The target is a putative acetyltransferase from the bacterium Sphingomonas prati, and the chain used here may be one domain of it. Acetyltransferases move an acetyl group from a donor molecule onto a substrate.

Target sequence: MDLDAAAEVWRESALNMDGHPYVPPLELMRRRVAQEFKAGWQLYVALRADRVVGLLALKPVDAVLDQIFVVPNEQGKGVGRVLLEVAKRAMPTGFRLRMTATNERAGRFYEAEGLNFVDKGLHPSSGMPVHVYEWNQG

The binder is a nanobody, a single antibody domain that meets its target through three loops, CDR1 to CDR3, and sometimes through the framework between them. Residues are numbered sequentially along each chain, not by an antibody scheme.

Starting binder: QVQLVESGGGLVQAGGSLRLSCAASGSIFSEEMTGWYRQAPGKQRELVAAIMGWGSKVYADSVKGRFTLSRDNAKNTVYLQMNSLKPEDTAVYYCNVQGARDYWGQGTQVTVSS

Predicted starting complex, target first:
């Protein structure tokens, strides 16, 4: 497992989110990654030329796509779509995800990939406004 | 009609290496996602590695740095180089090509002894 690379990809992706969210220090993100593995994350990394360029974290027992990130200079090059396809294959009956409500780019991406907006609310841990998207295979 | 033929499995000691091959009977490796899944006894089938579109690769974190996926389009073949093998890598490995239709190989057994 490559916790440092996963935390770096997660942090870089968060820095590029619309609305300029607070991004915690790298050490805190490493701790969060370790905690999530204990809670049942299945983690996938996307590589280009041996460099980690994307991250996908799934909780299949809960039917949740927990995190999907692509480094800024690889966005728009299909990496996100492929990671989302991995999620669809892992959770073929459907899944949900939460996104920061202000991340309009991600919302458009999810809609283009066949997910539907189904709810809004507050993130249970951070209290940040979120939108909930759902994918169902028919 | 496309068929996938896997080869290269077998018994190996921990720390050893194997190279799996998956040859396709047609030019289908230009499809969206090509790669390897594995299923250990009593476990769900999981993605090990996939190569897609413009050369991006996805790996399960548990194999990153030890396994290398490559594709030879001229031979319609995808390879999984498996180094530093561990007993927990023991599983049946399945080649998969995802496109307009899903194609699966019949699987090849990999057994890693301690």
């Amino acid at each position: 497992m490559d916790l440092d690379a996963a935390a770096e990809v997660w942090r870089e992706s968060a820095l590029n989110m619309d609305g300029h969210p607070y991004v915690p220090p790298l050490e805190l993100m490493r701790r969060r990654v370790a905690q999530e593995f204990k809670a049942g994350w299945q983690l996938y990394v996307a590589l280009r030329a041996d460099r980690v360029v994307g991250l996908l974290a799934l909780k299949p027992v809960d039917a949740v796509l927990d995190q999907i990130f692509v480094v800024p200079n690889e966005q728009g090059k299909g990496v996100g779509r492929v990671l989302l396809e991995v999620a669809k294959r892992a959770m073929p009956t459907g899944f949900r995800l939460r996104m920061t409500a202000t991340n309009e780019r991600a919302g458009r991406f999810y809609e283009a990939e066949g997910l539907n907006f189904v709810d809004k609310g507050l993130h249970p841990s951070s209290g940040m406004p979120v939108h909930v998207y759902e994918w169902n295979q028919g | 009609q496309v068929q996938l033929v896997e080869s290269g499995g077998g018994l190996v000691q921990a720390g050893g290496s194997l190279r799996l091959s998956c040859a396709a009977s047609g030019s289908i490796f230009s499809e969206e996602m090509t790669g390897w899944y594995r299923q250990a006894p009593g476990k769900q089938r999981e993605l090990v590695a996939a190569i897609m579109g413009w050369g991006s690769k996805v790996y399960a974190d548990s194999v990153k740095g030890r396994f290398t996926l490559s594709r030879d389009n001229a031979k319609n073949t995808v390879y999984l180089q498996m180094n530093s093998l561990k007993p927990e890598d023991t599983a049946v490995y399945y080649c998969n090509v995802q496109g307009a239709r899903d194609y699966w190989g019949q699987g090849t057994q990999v057994t890693v002894s301690s």

The site on the target combines two surfaces. One is a strand running through Y44, V45, A46, L47 and R48, whose backbone is available for hydrogen bonds. The other is a helix that presents nonpolar V79, V82 and V86, followed by charged E85 and R89. Loop residues M1, D2, K77 and G78 lie at the edges. In the starting design, binder CDR2 runs along the strand, with K57 and Y59 pairing backbone to backbone with target L47 and V45. Binder M52 touches target V82, while CDR3 reaches R89 through Q98 and D102. Structures and outcomes alike come from a computational model, not from experiments, and real binding may differ.

The first round makes the substitution Y59L in CDR2, and predicted affinity is higher. Y59 pairs through its backbone with target V45 and lays its ring against target L47. L59 keeps both contacts. What changes is the character of the side chain: leucine has no hydroxyl group, which probably suits the nonpolar surroundings of V45 and L47. Y59L is carried forward, so the incumbent now has L59.

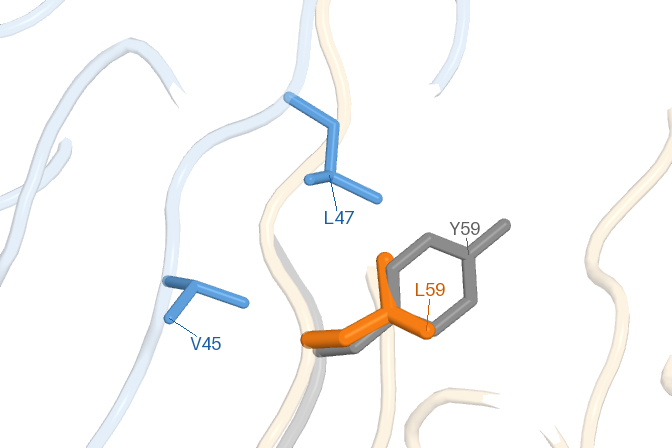
Binder substitution Y59L, with the old side chain in gray, the new one in orange, and target residues V45 and L47 in blue. In every panel, a dashed line is a polar contact in that particular model; the discussion ignores those that don't recur across predictions.

The next round turns to CDR3 with Q98L. Predicted binding is reduced, and the incumbent stands. Q98 hydrogen-bonds to target E85 and R89 and also lies against both. L98 keeps only a contact with E85, and nearby Y37 and D102 lose their polar contacts with R89 as well. Leucine cannot hydrogen-bond through its side chain, so the likely cost is leaving two charged target residues poorly matched.

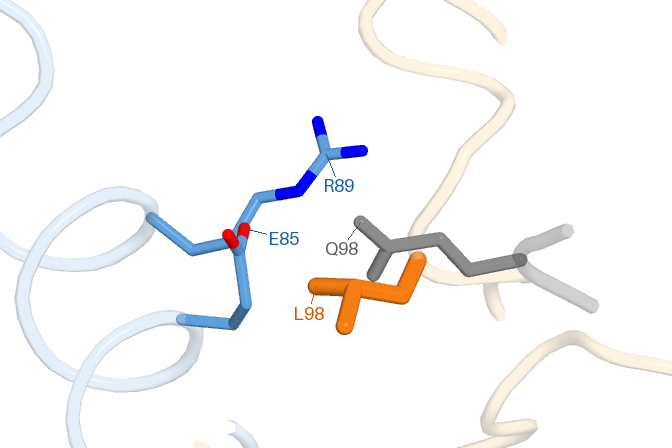
Binder substitution Q98L, shown with target residues E85 and R89.

Also in CDR3, N96D is tried on the same incumbent, and its predicted affinity is lower. N96 hydrogen-bonds to target R89, and D96 replaces that with a salt bridge. On charge alone this might look like a gain, but Q98 loses its contacts with R89 and its packing against E85. The new charge pair probably does not repay those losses. N96 stays.

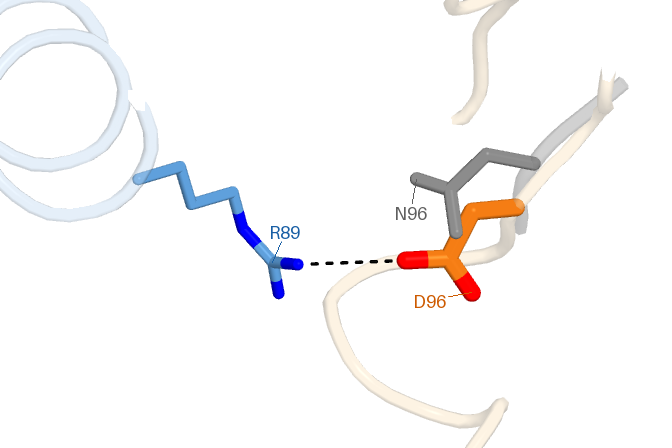
Binder substitution N96D, shown with target residue R89.

W54Y exchanges one large aromatic residue for another in CDR2, and predicted binding is essentially unchanged. W54 has no lasting contact with the target in the incumbent's model, and Y54 only grazes target R48. With so little contact on either side of the exchange, a flat result is unsurprising. The incumbent keeps W54.

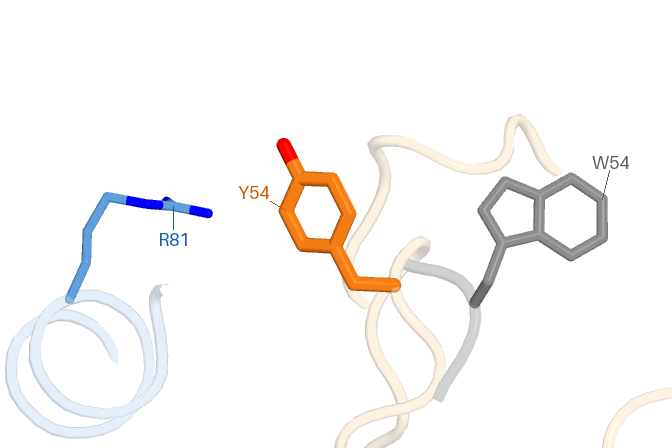
Binder substitution W54Y, with the old binder laid onto the new pose and target residue R81 drawn.

One position along, G55A adds a single methyl group, and predicted affinity is far lower. G55 makes no steady contact with the target, so no lost interaction accounts for the drop, and the model does not place the variant reliably enough to show what A55 does. Glycine allows backbone shapes that other residues do not, so the loop may depend on it, but the contacts cannot confirm this. G55 is retained.

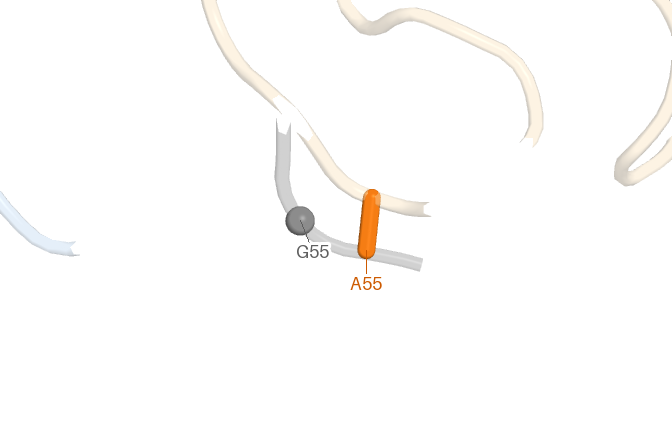
Binder substitution G55A, with the variant laid onto the earlier design's pose and no target residue close enough to be drawn.

The following round returns to position 59 with L59I, and predicted binding is improved. The backbone pairing with target V45 survives, although the side chain's contact with target L47 is no longer seen. Elsewhere, binder W104 now rests against target R89. Isoleucine is as nonpolar as leucine but branches closer to the backbone, a shape common in extended strands, and this may help the segment lie along the target strand. L59I is accepted, giving an incumbent with I59.

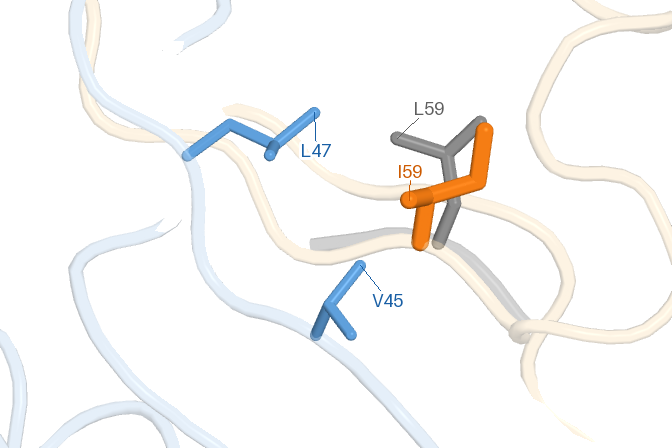
Binder substitution L59I, shown with target residues V45 and L47.

Two CDR2 substitutions now come together, S56D/I59P, and predicted affinity is far lower. In the incumbent, S56 hydrogen-bonds to target R48 and I59 pairs through its backbone with target V45. The variant has no reliably modelled pose, so its new contacts cannot be read. Proline lacks the backbone N–H that such pairing often uses, which makes I59P a plausible cause, but the round cannot separate it from S56D. Both are dropped.

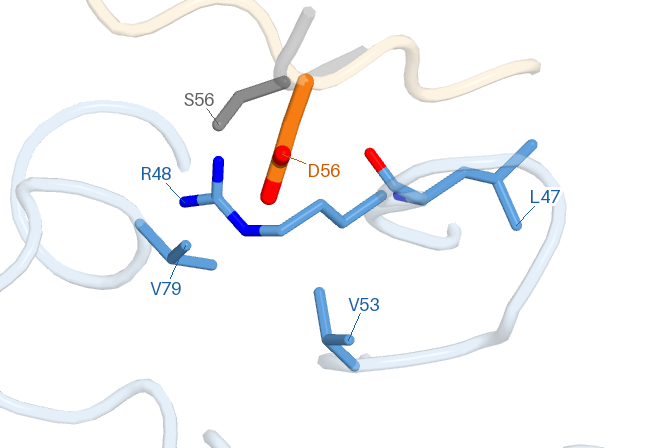
Binder substitution S56D from the double variant S56D/I59P, laid onto the earlier design's pose, with target residues L47, R48, V53 and V79.

W54Y is tried again, this time beside I59, and predicted binding is again about the same. W54 makes only a slight contact with target R48, and Y54 makes none that lasts. At the edge of the interface, binder D61 gains a hydrogen bond to the backbone of target D2, and K64 gains a salt bridge with D2. These additions bring no predicted benefit, and the contacts do not say why. W54 remains.

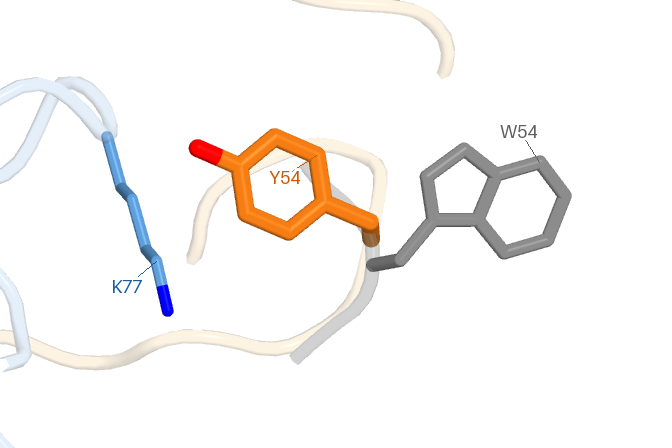
Binder substitution W54Y in the design carrying I59, shown with target residue K77.

M52F, also in CDR2, puts an aromatic ring in place of a flexible chain, and predicted affinity is higher. Both M52 and F52 lie against target V82, while neighboring V58 gives up its contact with target L83. The type of contact at position 52 is the same, so the gain may come from the broad, nonpolar face that phenylalanine offers to valine. The incumbent now carries F52 and I59.

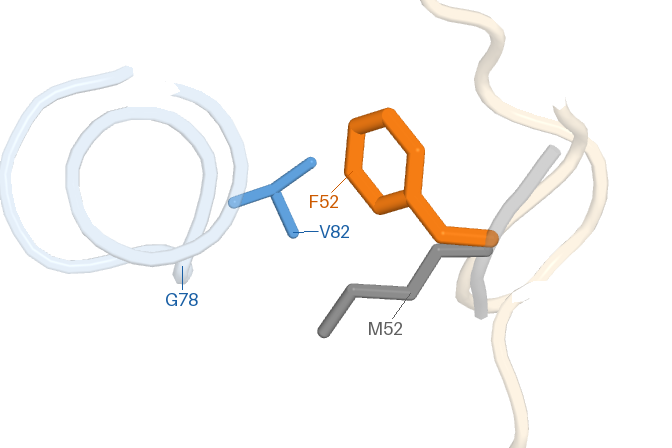
Binder substitution M52F, shown with target residues G78 and V82.

The double substitution F52D/D102Q changes CDR2 and CDR3 at once, and predicted affinity is far lower. D52 has only a marginal contact with V82 where F52 lay against it, and Q102 touches target R89 without the salt bridge that D102 formed. Y37 also loses its hydrogen bond to R89. A charged group facing valine and a neutral one facing arginine are both poor matches, but their shares of the loss cannot be divided here. The incumbent is kept.

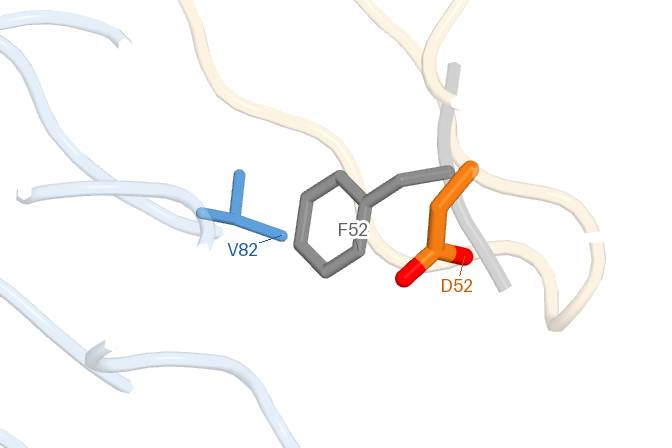
Binder substitution F52D from the double variant F52D/D102Q, shown with target residue V82.

D102N tests the CDR3 position alone, and predicted binding is reduced. D102 forms a salt bridge with target R89, whereas N102, similar in size but uncharged, has no steady contact with the target. Y37 loses its contacts with R89 too, and a new one from M33 does not make up the difference. The missing negative charge is the likeliest reason. D102 stays in the incumbent.

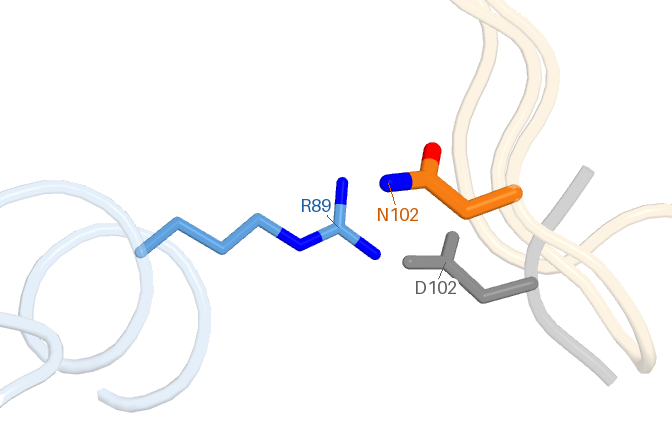
Binder substitution D102N, shown with target residue R89.

I59V trims one carbon from the side chain in CDR2, and predicted affinity is unchanged. I59 and V59 make the same backbone pairing with target V45. Both are nonpolar and branch next to the backbone, so the small difference in size appears not to matter here. With nothing gained, I59 is left in place.

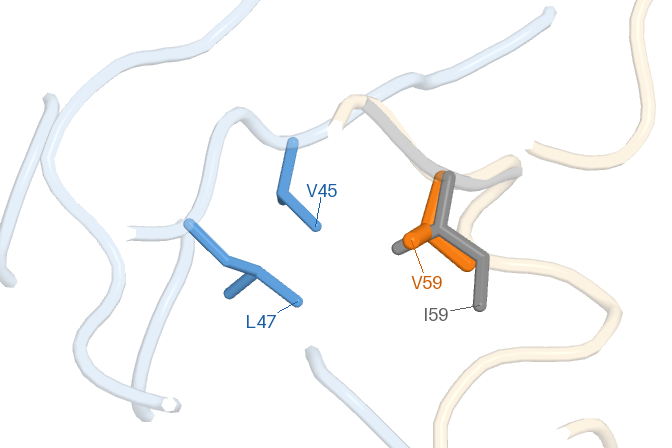
Binder substitution I59V, shown with target residues V45 and L47.

CDR3 position 96 is revisited with N96T, and predicted binding is reduced. N96 hydrogen-bonds to target R89, but T96 makes no lasting contact. Y37 loses its contacts with R89 as well, while F52 gains one with target V86. Threonine is polar but shorter than asparagine and has no amide, so it may not reach the arginine as well. The incumbent still has N96.

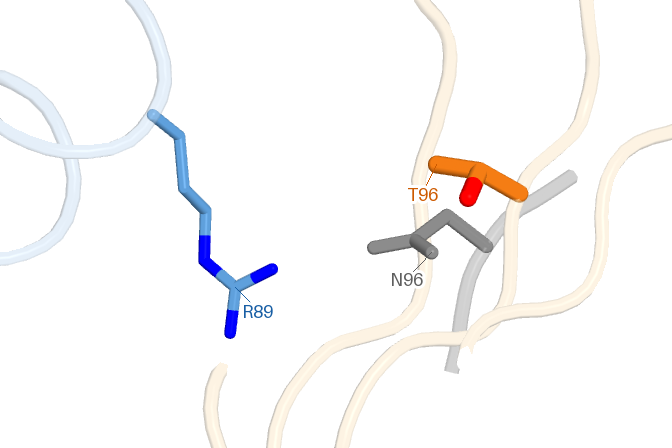
Binder substitution N96T, shown with target residue R89.

F52I swaps the CDR2 ring for a branched aliphatic side chain, and predicted affinity is lower. I52 still lies against target V82, and V58 regains its contact with target L83, so the list of contacts does not explain the loss. A reasonable inference is that the smaller isoleucine covers the helix less fully than the aromatic ring does. F52 is kept.

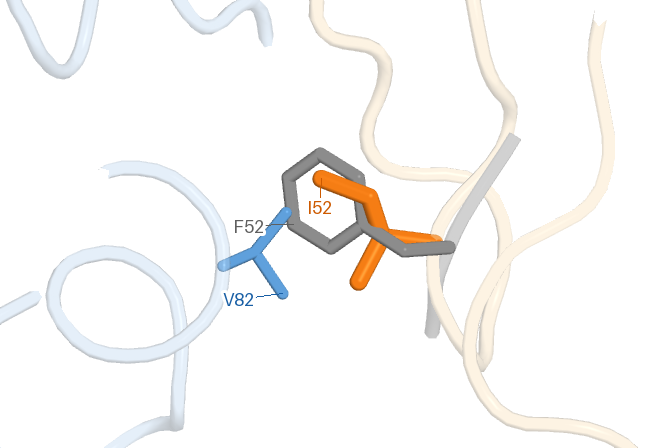
Binder substitution F52I, shown with target residue V82.

D102G removes the CDR3 side chain altogether, and predicted affinity is far lower. The salt bridge between D102 and target R89 disappears, as do the hydrogen bonds from N96 to R89 and from Q98 to target E85. A new contact between V58 and target A46 does not offset them. Glycine offers neither charge nor side chain to the arginine, which probably leaves this end of the interface weakly held. D102 remains.

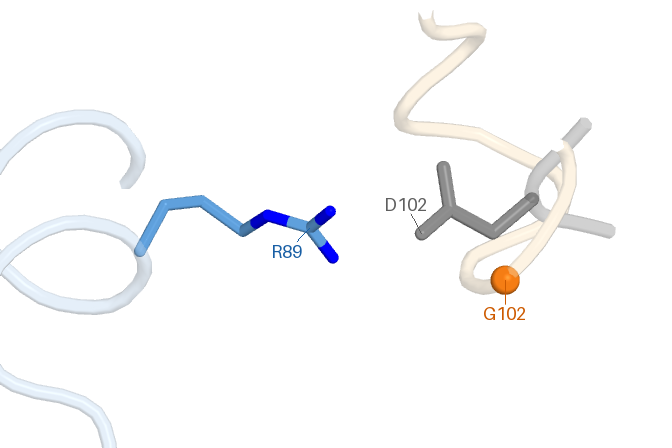
Binder substitution D102G, shown with target residue R89.

The last round pairs S56I in CDR2 with Q98A in CDR3, and predicted binding is improved. S56 only brushes target L47 and R48, while I56 settles against G78, V79 and V82. Around it, F52 adds a contact with V86, W54 with V82, and V58 with A46. At the other end, Q98 gives up its hydrogen bonds to E85 and R89, and A98 hardly meets R89. The new nonpolar contacts with the helix probably outweigh the lost polar ones, though the round does not show what either substitution does alone. Both are carried forward.

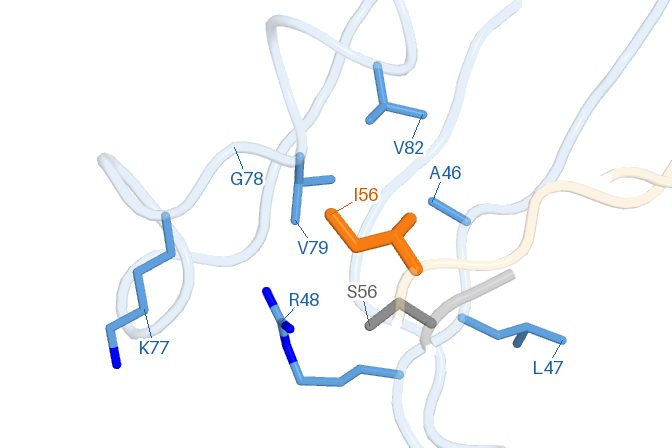
Binder substitution S56I from the double variant S56I/Q98A, shown with target residues A46, L47, R48, K77, G78, V79 and V82.

This last variant is the best design overall. It differs from the starting binder by M52F, S56I, Y59I and Q98A, and its predicted affinity is far higher.

Final binder: QVQLVESGGGLVQAGGSLRLSCAASGSIFSEEMTGWYRQAPGKQRELVAAIFGWGIKVIADSVKGRFTLSRDNAKNTVYLQMNSLKPEDTAVYYCNVAGARDYWGQGTQVTVSS

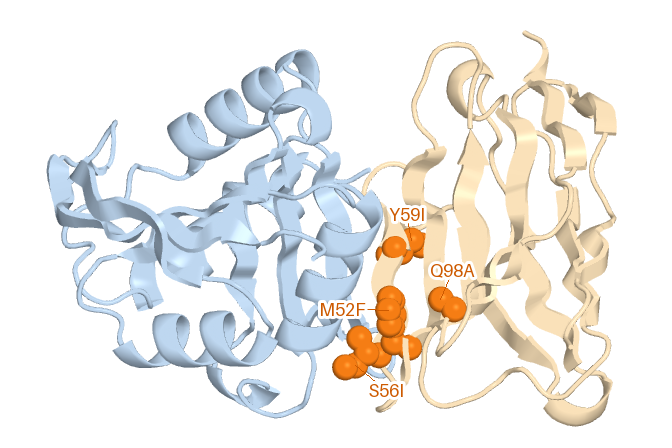
The whole complex, with the target in pale blue, the binder in pale orange, and the side chains that differ from the starting design as orange spheres.

For this target, the predictions favor a binder that covers the nonpolar face of the helix, pairs with the strand and answers the charge of R89. The helix face, V79, V82 and V86, calls for nonpolar side chains from CDR2. At position 52 phenylalanine is preferred to methionine and isoleucine, and aspartate did badly, though only in company with D102Q. Isoleucine at 56 looks promising, but its one test came with Q98A.

Along the strand, binder K57 and residue 59 pair with the backbone of target L47 and V45. Position 59 favors isoleucine or valine, then leucine, then tyrosine. Proline there is best avoided, although its one test also included S56D. G55 should stay glycine, even though it touches nothing on the target. Position 54 accepts tryptophan or tyrosine equally in the tests made, but both came before S56I, when W54 had no contact with V82.

R89 is the polar anchor. It favors aspartate at 102, where asparagine and glycine each lower predicted affinity, and asparagine at 96, where neither aspartate nor threonine is an adequate substitute. A negative charge near R89 is therefore useful in one place and not in another. Position 98 is less settled: leucine is unfavorable in place of glutamine, while alanine is acceptable alongside I56. That pairing suggests some polar contacts can be given up when nonpolar cover of the helix is gained, but A98 has not been tested by itself.